# Reading an antibody interface with a sulfur carrier protein

The target was the molybdopterin synthase sulfur carrier subunit from Microbulbifer: MVKVLFFARLRQQLGMGEMILEDFSGSLSELRKTLCEQHPDWSPHLQRDDIRMALNQELAETGAQVEAGDEVAFFPPVTGG

The starting binder was an antibody Fv with a heavy chain (HC) and a light chain (LC): VH: QVQLQESGPGLVKPSETLSLTCTVSGFFMFFTRIHWVRQAPGKGLEWLGVISGDGEPHYNTPFTSRLTISVDTSKNQFSLKLSSVTAADTAVYYCARILNFELDHWGQGTLVTVSS VL: EIVLTQSPDFQSVTPKEKVTITCRASQSIGKNLHWYQQKPDQSPKLLIKHASTLESGIPSRFSGSGSGTDFTLTINSLEAEDAATYYCQQDHGMRMTFGQGTKLEIK

Modelled complex:
């Protein structure tokens, strides 16, 4: 299983901060596509060009591979502090 | 290297508020989540709640009316407040970082005794 | 709520022996079960993640197995330093839970 997290305004836009996918393996881009297929109303928010990704709490590119036991985060650009 | 360090008063009177801090280093706070876990003397581990670095907390059901968990990113600190304490709240309090589904780094814990 | 029940609660053990501790979940949690060791006056330490994956720096005498509802922690040749309390933990739902603990003491 894979844990998926949504931070900041993305959490509010999707109405959810955390979910679990039982049987996923693939790239971060494939994960995003899978989520939008399961939740078509998420596409305007989750598929924006400026959405950032983290894999196991490190910034990651869309080609990064996700395996069982991994944690993925999607989040908008973070403004400095 | 990942480090977590709890600090707090040690002794709190019944009916007052227990306040703790967890000072962290060695990881990016925004991407992480910190759990609070306590352990009464001679007892097992009890999960209290979690907060993400962006400030969204989630509390264990029995504590929803008494527990506040917060974050101050400018100080690299997570905080816990537990109101209306009794002797049953005497415990060692831990903060721990979750990685995926497991707690991979724990602070050393701080004992809080609730006593007159 | 997912209840984790460990067995035994307490075991007196001899060095060099094989020790087995079990954890049973009240519902299926796949492989989302993790084991911790806690020595007296210390914080818990992660031993096994995802039912069977050994955490870095943990001696190979520790192993884990199981999936679904039934899980096992094994110490294949007990060392004196392994006297501790062991906890299983899950984070499958919205609420994290721990087993009640298994205390190992040296005879």
């Amino acid at each position: 299983m894979v844990k998926v997290l949504f931070f900041a305004r993305l959490r509010q836009q999707l109405g959810m901060g955390e979910m679990i996918l039982e049987d996923f393996s693939g790239s971060l881009s494939e994960l995003r596509k899978t989520l939008c297929e399961q939740h078509p109303d998420w596409s305007p928010h989750l598929q924006r060009d400026d959405i950032r990704m983290a894999l196991n709490q490190e910034l990651a590119e869309t080609g990064a591979q996700v395996e069982a036991g991994d944690e993925v985060a999607f989040f908008p650009p973070v403004t400095g502090g | 290297q990942v480090q977590l360090q709890e600090s707090g008063p040690g002794l709190v009177k019944p009916s007052e508020t227990l306040s703790l801090t967890c000072t962290v280093s060695g990881f990016f706070m925004f991407f992480t989540r910190i759990h609070w876990v306590r352990q009464a003397p001679g007892k097992g581990l009890e999960w209290l709640g979690v907060i993400s670095g962006d400030g969204e907390p989630h509390y264990n059901t029995p504590f929803t009316s008494r527990l506040t968990i917060s974050v101050d990113t400018s100080k690299n600190q997570f905080s816990l407040k537990l109101s209306s304490v009794t002797a049953a709240d005497t415990a060692v309090y831990y903060c721990a970082r979750i990685l995926n589904f497991e707690l991979d780094h724990w602070g050393q814990g701080t004992l809080v005794t609730v006593s007159s | 709520e997912i209840v984790l029940t460990q067995s035994p609660d307490f075991q007196s053990v001899t060095p060099k022996e094989k020790v087995t501790i079990t954890c049973r979940a009240s519902q299926s949690i796949g492989k989302n079960l993790h084991w911790y060791q806690q020595k007296p006056d210390q914080s818990p330490k992660l031993l096994i993640k995802h039912a069977s994956t050994l955490e870095s720096g943990i001696p190979s005498r520790f192993s884990g197995s199981g999936s679904g509802t039934d899980f096992t922690l094994t110490i294949n040749s007990l060392e004196a330093e392994d006297a501790a309390t062991y906890y299983c933990q899950q984070d499958h739902g919205m609420r994290m839970t721990f087993g009640q603990g298994t205390k190992l003491e040296i005879k």

The site spanned target strands bearing hydrophobic residues (Leu5, Phe7, Ile20, Phe75) and charged ones (Lys3, Glu18, Glu71). Loops contributed Met1, Asn56, Gln57, Gly69, Asp70 and Val78, and a helix supplied Arg11. Antibody residues are marked HC or LC and numbered sequentially along each chain; unmarked residues belong to the target. Every structure and binding outcome here was predicted by computation, and none was measured.

## The CDR-H3 tip and surrounding loops

The first design carried HC p.Asn100Asp. The original asparagine, in CDR-H3, hydrogen-bonded through its backbone to target Lys3 and Glu71, and through its side chain to the backbone of Gly69 and Glu71. The predicted binding outlook was strongly negative, and the start remained the running best. No reliable pose emerged, but a negative charge beside Asp70 and Glu71 would probably be repelled.

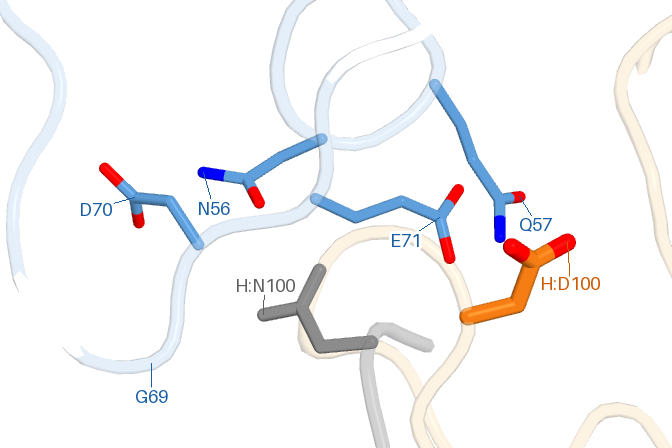
HC p.Asn100Asp is overlaid on the earlier pose near Gly69, Asp70 and Glu71, with the old side chain gray, the new one orange and target residues blue. Throughout, dashed lines are the polar contacts of just the one model drawn; the description keeps to bonds found in a majority of the models.

Next came HC p.Asp54Ile + HC p.Asn100Tyr + HC p.Phe101Gln. HC Asp54, in CDR-H2, had touched Phe7, bonded to the Ala8 backbone and formed a salt bridge with Arg11. HC Asn100 had lain against Asp70 and Glu71, and HC Phe101 against Met1, Lys3, Ile20 and Gly69. Predicted affinity worsened, and the design was set aside. The complex could not be modelled with confidence. Losing a salt bridge, crowding the loop or removing an aromatic ring could each have contributed.

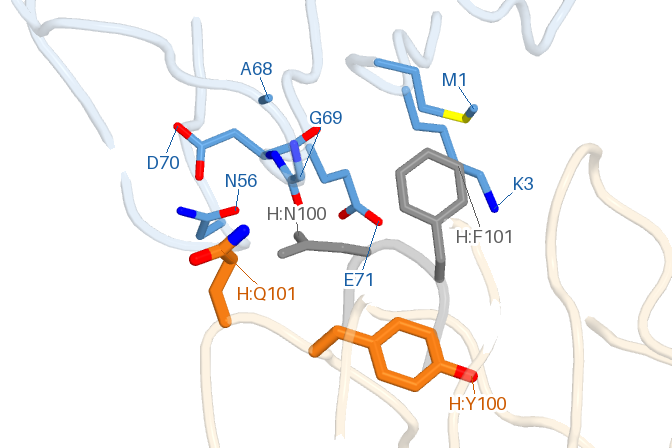
HC p.Asn100Tyr + HC p.Phe101Gln are overlaid on the earlier pose near target Met1, Lys3, Gly69 and Glu71.

LC p.His92Val replaced a CDR-L3 histidine that rested on Met1. Predicted recognition of the target was about equal to that of the running best, so histidine stayed. Valine only grazed Met1 and Ile20, while HC Ser52 gained contact with Phe7. The histidine's packing appeared to matter little.

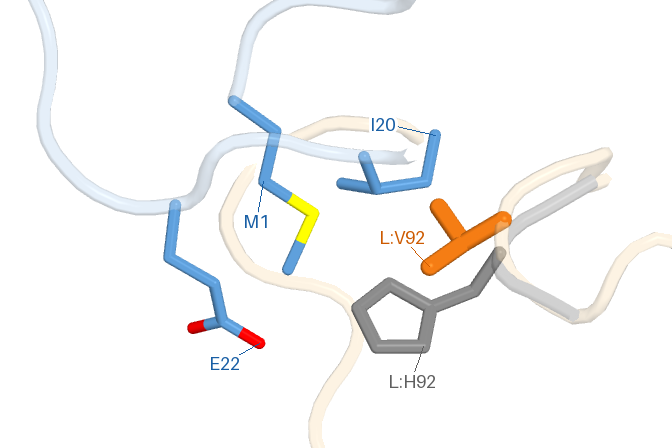
LC p.His92Val is shown with target Met1, Ile20 and Glu22.

HC p.Phe30Ile + HC p.Arg33Tyr + HC p.Phe101Arg altered CDR-H1 and CDR-H3 together. HC Phe30 had contacted Phe7, Phe75 and Val78. HC Arg33 had touched Leu5 and paired with Glu71, although close to the positive Lys3, and HC Phe101 had covered the patch around Met1 and Ile20. The computed outlook was strongly negative, and none of the replacements was kept. Without a trustworthy pose, the cause could only be inferred: less hydrophobic packing, a lost salt bridge, or a new positive charge near Lys3.

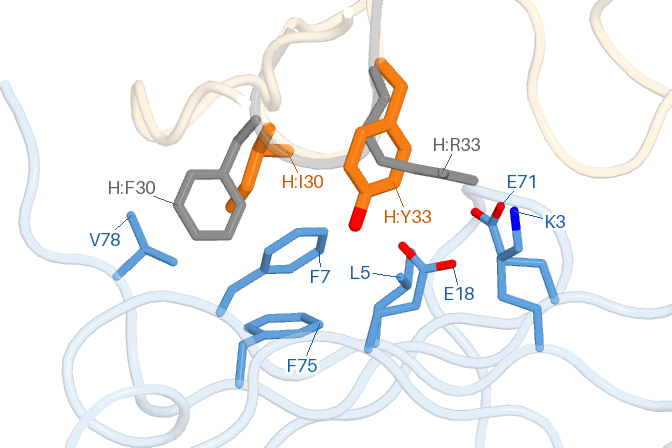
HC p.Phe30Ile + HC p.Arg33Tyr are overlaid on the earlier pose near target Leu5, Phe7, Glu71 and Phe75.

## Around target Lys3 and Glu71

LC p.Asp91Glu lengthened the CDR-L3 side chain that formed a salt bridge with Lys3. Predicted affinity improved, and this design became the running best. Glutamate kept the bridge, and its extra methylene may have let it reach the lysine more comfortably. Elsewhere, HC Leu99 took over packing against Glu71 from HC Asn100, which gained a bond to the Asp70 backbone. HC Asp54 and HC Glu56 lost their packing against Phe7 and Arg11, respectively.

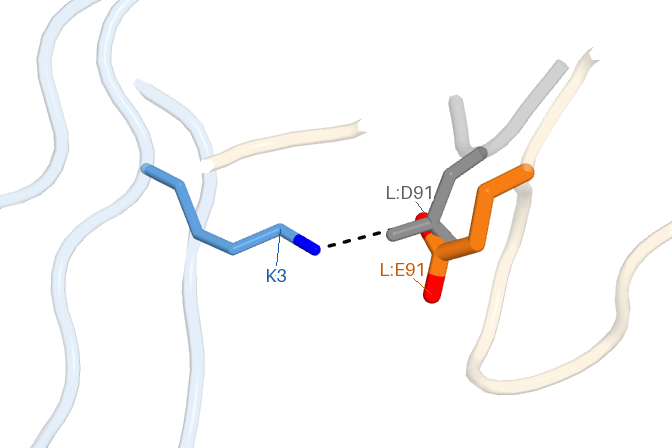
LC p.Asp91Glu is shown with target Lys3.

On that background, HC p.Asn100Ala removed an amide that lay against Gly69 and Asp70 and bonded to their backbone. Modelled recognition improved over the running best, and alanine was carried forward. It kept the backbone hydrogen bonds to Lys3 and Glu71 and nestled against Glu71 in place of HC Leu99, while HC Glu56 regained its packing against Arg11. The useful bonds here seemed to come from the main chain. A small neutral residue could preserve them without aspartate's charge or the cost of stripping water from an amide.

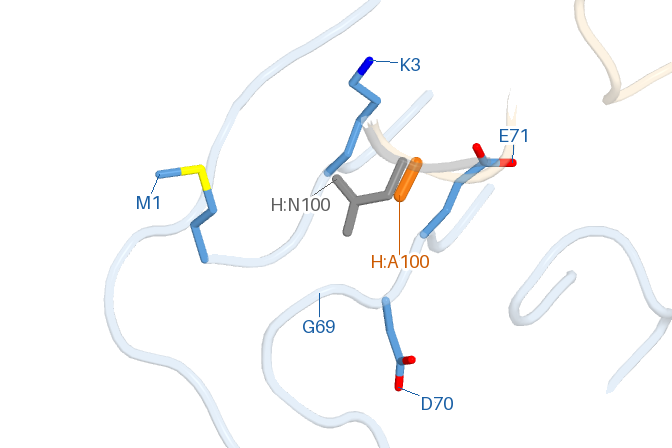
HC p.Asn100Ala is shown with target Lys3, Gly69, Asp70 and Glu71.

## CDR-H1, the aromatic patch and target Gln57

HC p.Phe30Tyr added a hydroxyl to the ring that met Phe7, Phe75 and Val78. The predicted outlook was neutral, and phenylalanine was retained. Tyrosine reached the same residues, suggesting that the hydroxyl was accommodated but added nothing.

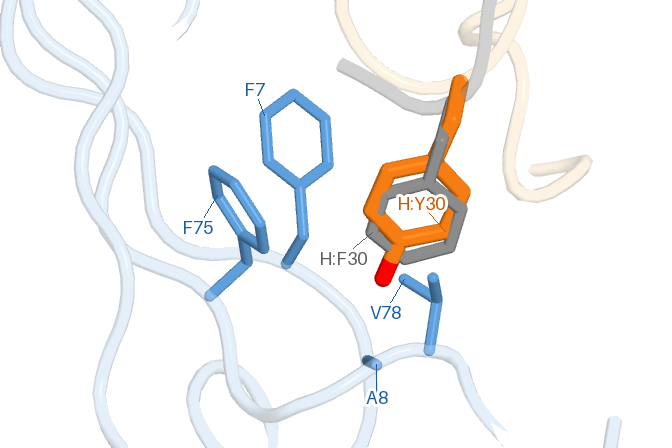
HC p.Phe30Tyr is shown with target Phe7, Phe75 and Val78.

HC p.Phe31His changed the neighboring ring, which contacted Phe7, Ala54, Gln57, Glu58, Leu59 and Phe75. Computed affinity was maintained, leaving the running best unchanged. Histidine lost Glu58 and Leu59 but kept the rest, so those outer contacts were probably dispensable.

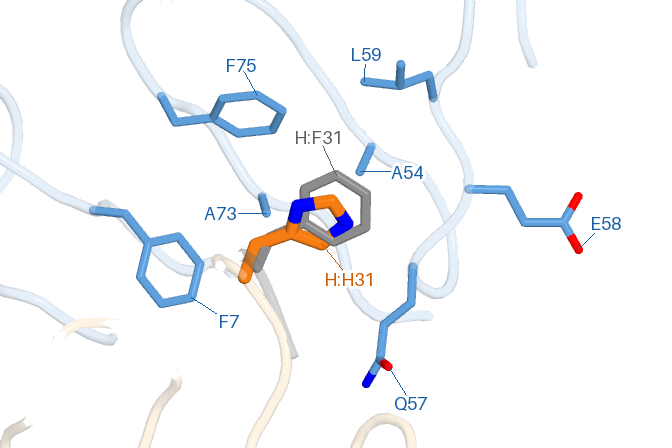
HC p.Phe31His is shown with target Phe7, Ala54, Gln57 and Phe75.

HC p.Thr32Asp replaced a threonine that hydrogen-bonded to Gln57. Predicted recognition was poorer than in the running best, and the replacement was dropped. Aspartate scarcely reached Gln57, which bonded to HC Arg97 instead, and HC Phe31 lost contact with Leu59. A plausible cost was placing a carboxylate at the interface without a good partner.

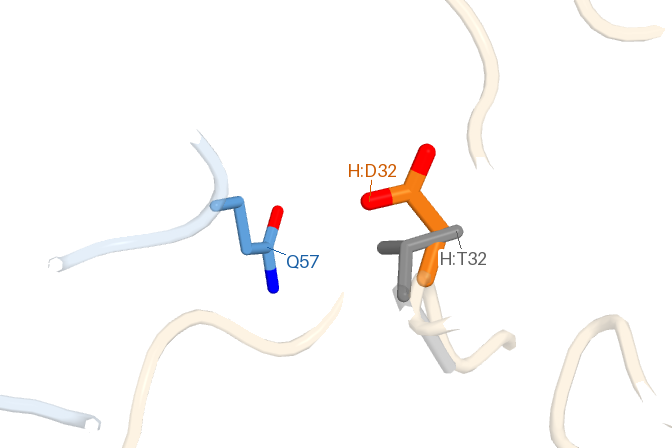
HC p.Thr32Asp is shown with target Gln57.

Another design combined HC p.Phe28Arg + HC p.Phe30Leu + LC p.Glu91Arg. HC Phe28 had only brushed Gln57, HC Phe30 had rested on Phe7, Phe75 and Val78, and LC Glu91 had paired with Lys3 while lying near the negative Glu18. The modelled outlook was strongly negative, so the running best stood. HC Arg28 found no lasting contact, HC Leu30 lost Val78, and LC Arg91 faced Lys3 with a like charge. Hydrogen bonds from HC Thr32 to Gln57 and HC Asp54 to Ala8 also disappeared. The charge reversal was a likely contributor, though it was never tested alone.

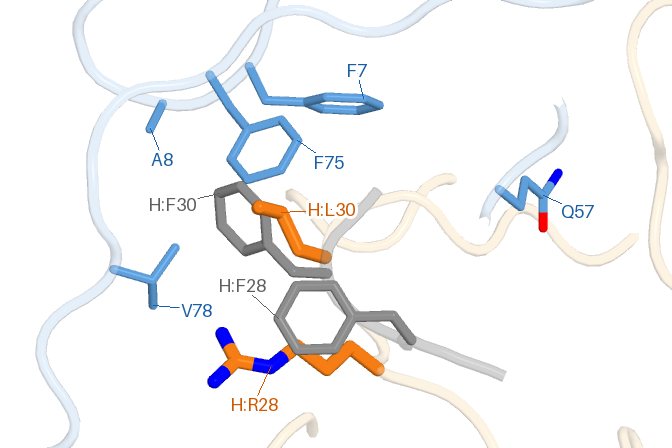
HC p.Phe28Arg + HC p.Phe30Leu are shown with target Phe7, Gln57, Phe75 and Val78.

HC p.Phe31Ile exchanged the ring that stretched from Phe7 and Phe75 to Glu58 and Leu59 for a branched aliphatic side chain. Predicted affinity improved, giving a new running best. Isoleucine kept Phe7, Gln57 and Phe75, gave up Ala54, Glu58 and Leu59, and reached Ala73, while HC Phe28 settled against Phe75. Since histidine had merely matched phenylalanine, the gain may have come from a compact, nonpolar shape fitting better than either flat ring.

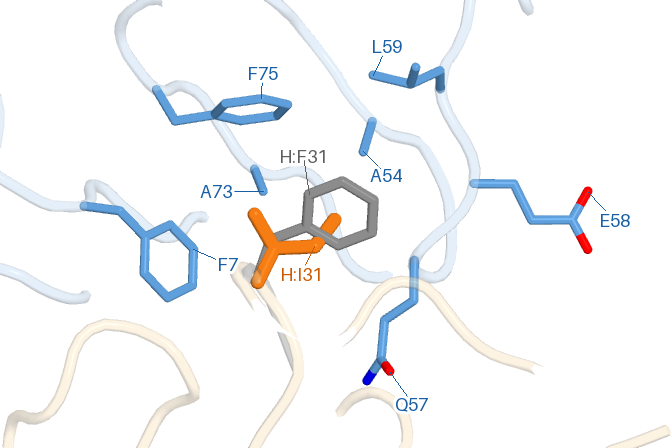
HC p.Phe31Ile is shown with target Phe7, Gln57, Ala73 and Phe75.

## Around target Arg11 and Glu18

HC p.Thr32Ser + HC p.Glu56Phe + LC p.Met94Ser changed separate loops. HC Thr32 had bonded to Gln57, HC Glu56 had lain against Arg11 in a salt bridge, and LC Met94 had touched Glu18. Computed recognition improved over the running best, and all three replacements were carried forward. HC Ser32 only skimmed Phe7 and Gln57, HC Phe56 leaned on Arg11, and LC Ser94 hydrogen-bonded to Glu18. New bonds joined HC Ser52 to Arg11 and HC Arg97 to Gln57, while HC Phe30 traded Phe75 for Ala8.

An aromatic face can interact favorably with arginine, and a hydroxyl suits a carboxylate, but no single replacement could be credited. The HC Thr32 hydrogen bond appeared expendable, at least in this combination.

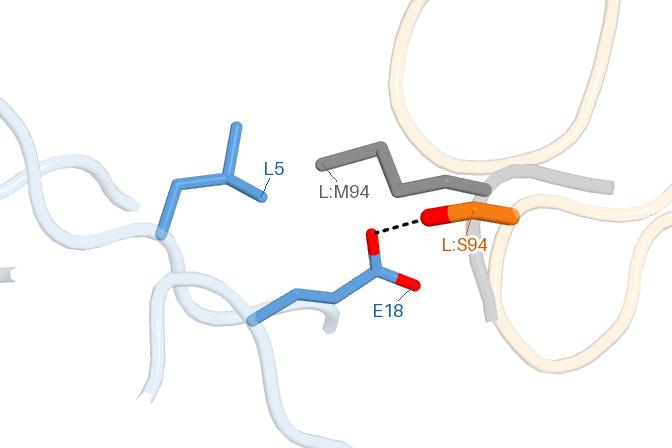
LC p.Met94Ser is shown with target Leu5 and Glu18.

LC p.Gly93Asp added an acidic side chain where glycine made only glancing contact with Glu18. The predicted outlook was neutral, and glycine stayed. Aspartate remained just as marginal, probably too loosely engaged for repulsion to matter.

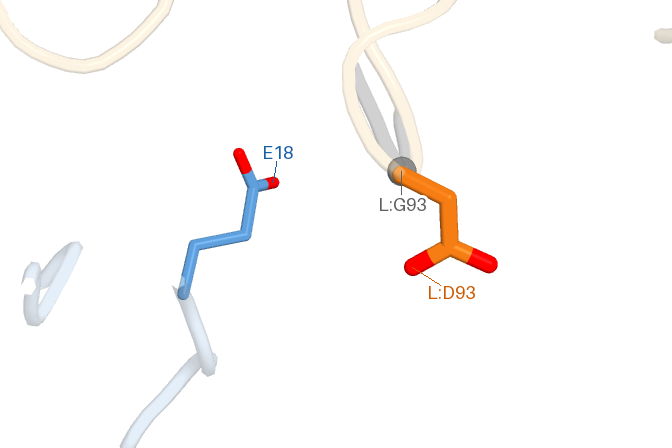
LC p.Gly93Asp is shown with target Glu18.

LC p.Ser94Tyr enlarged the residue that hydrogen-bonded to Glu18. Modelled affinity was maintained, and the running best kept serine. Tyrosine lay against Glu18 without the bond, while HC Arg33 gained a salt bridge to that glutamate, so the changes may have offset each other.

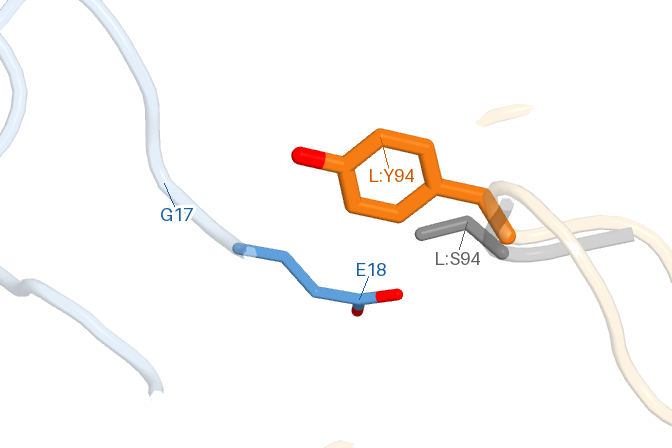
LC p.Ser94Tyr is shown with target Gly17 and Glu18.

## The base of CDR-H3

HC p.Arg97Gly removed a side chain that both touched and hydrogen-bonded to Gln57. Predicted recognition was far poorer than in the running best, and arginine was retained. No dependable pose was obtained. Earlier designs had docked without this Gln57 bond, so its loss seemed an incomplete explanation; glycine may also have loosened the base of the loop.

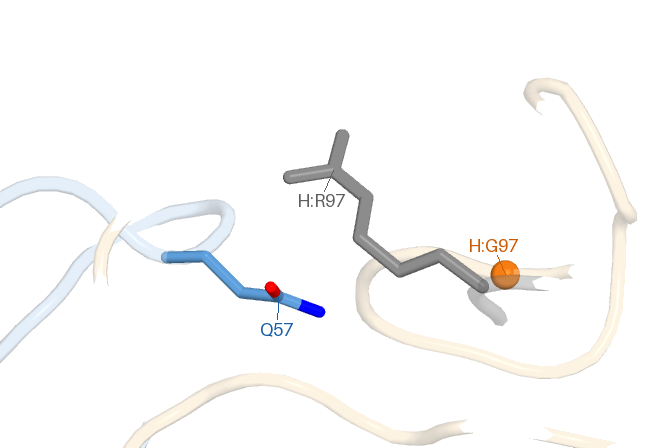
HC p.Arg97Gly is overlaid on the earlier pose beside target Gln57.

## The whole interface

The best design overall carried HC p.Phe31Ile + HC p.Thr32Ser + HC p.Glu56Phe + HC p.Asn100Ala + LC p.Asp91Glu + LC p.Met94Ser. Its predicted binding was far better than that of the start, and its interface was modelled with confidence.

Its sequence was: VH: QVQLQESGPGLVKPSETLSLTCTVSGFFMFISRIHWVRQAPGKGLEWLGVISGDGFPHYNTPFTSRLTISVDTSKNQFSLKLSSVTAADTAVYYCARILAFELDHWGQGTLVTVSS VL: EIVLTQSPDFQSVTPKEKVTITCRASQSIGKNLHWYQQKPDQSPKLLIKHASTLESGIPSRFSGSGSGTDFTLTINSLEAEDAATYYCQQEHGSRMTFGQGTKLEIK

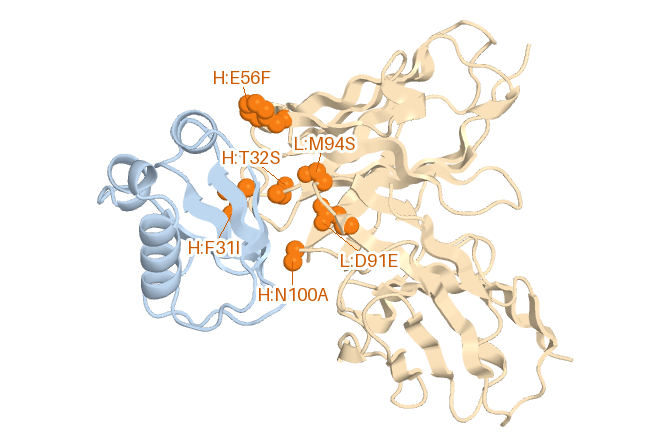
The whole complex is shown with the target pale blue, the binder pale orange and the side chains that differ from the start as orange spheres.

Around target Lys3 and Glu71, the predictions favored an acid at LC 91, glutamate over aspartate, and a small neutral residue at HC 100 that let the backbone do the bonding. Over Phe7, Phe75 and Val78, they favored isoleucine at HC 31 and accepted phenylalanine or tyrosine at HC 30. They also favored keeping HC Arg97 beside Gln57 and, as a group, HC Ser32, HC Phe56 against Arg11 and LC Ser94 against Glu18.

The best model retained the salt bridges of HC Arg33 and HC Asp54 and the packing of HC Phe28 and HC Phe101, although these positions were changed only in combinations. LC 92 to 94 tolerated the single replacements tried. The predictions argued against aspartate at HC 32 or HC 100, glycine at HC 97 and, less certainly, new positive charges facing Lys3.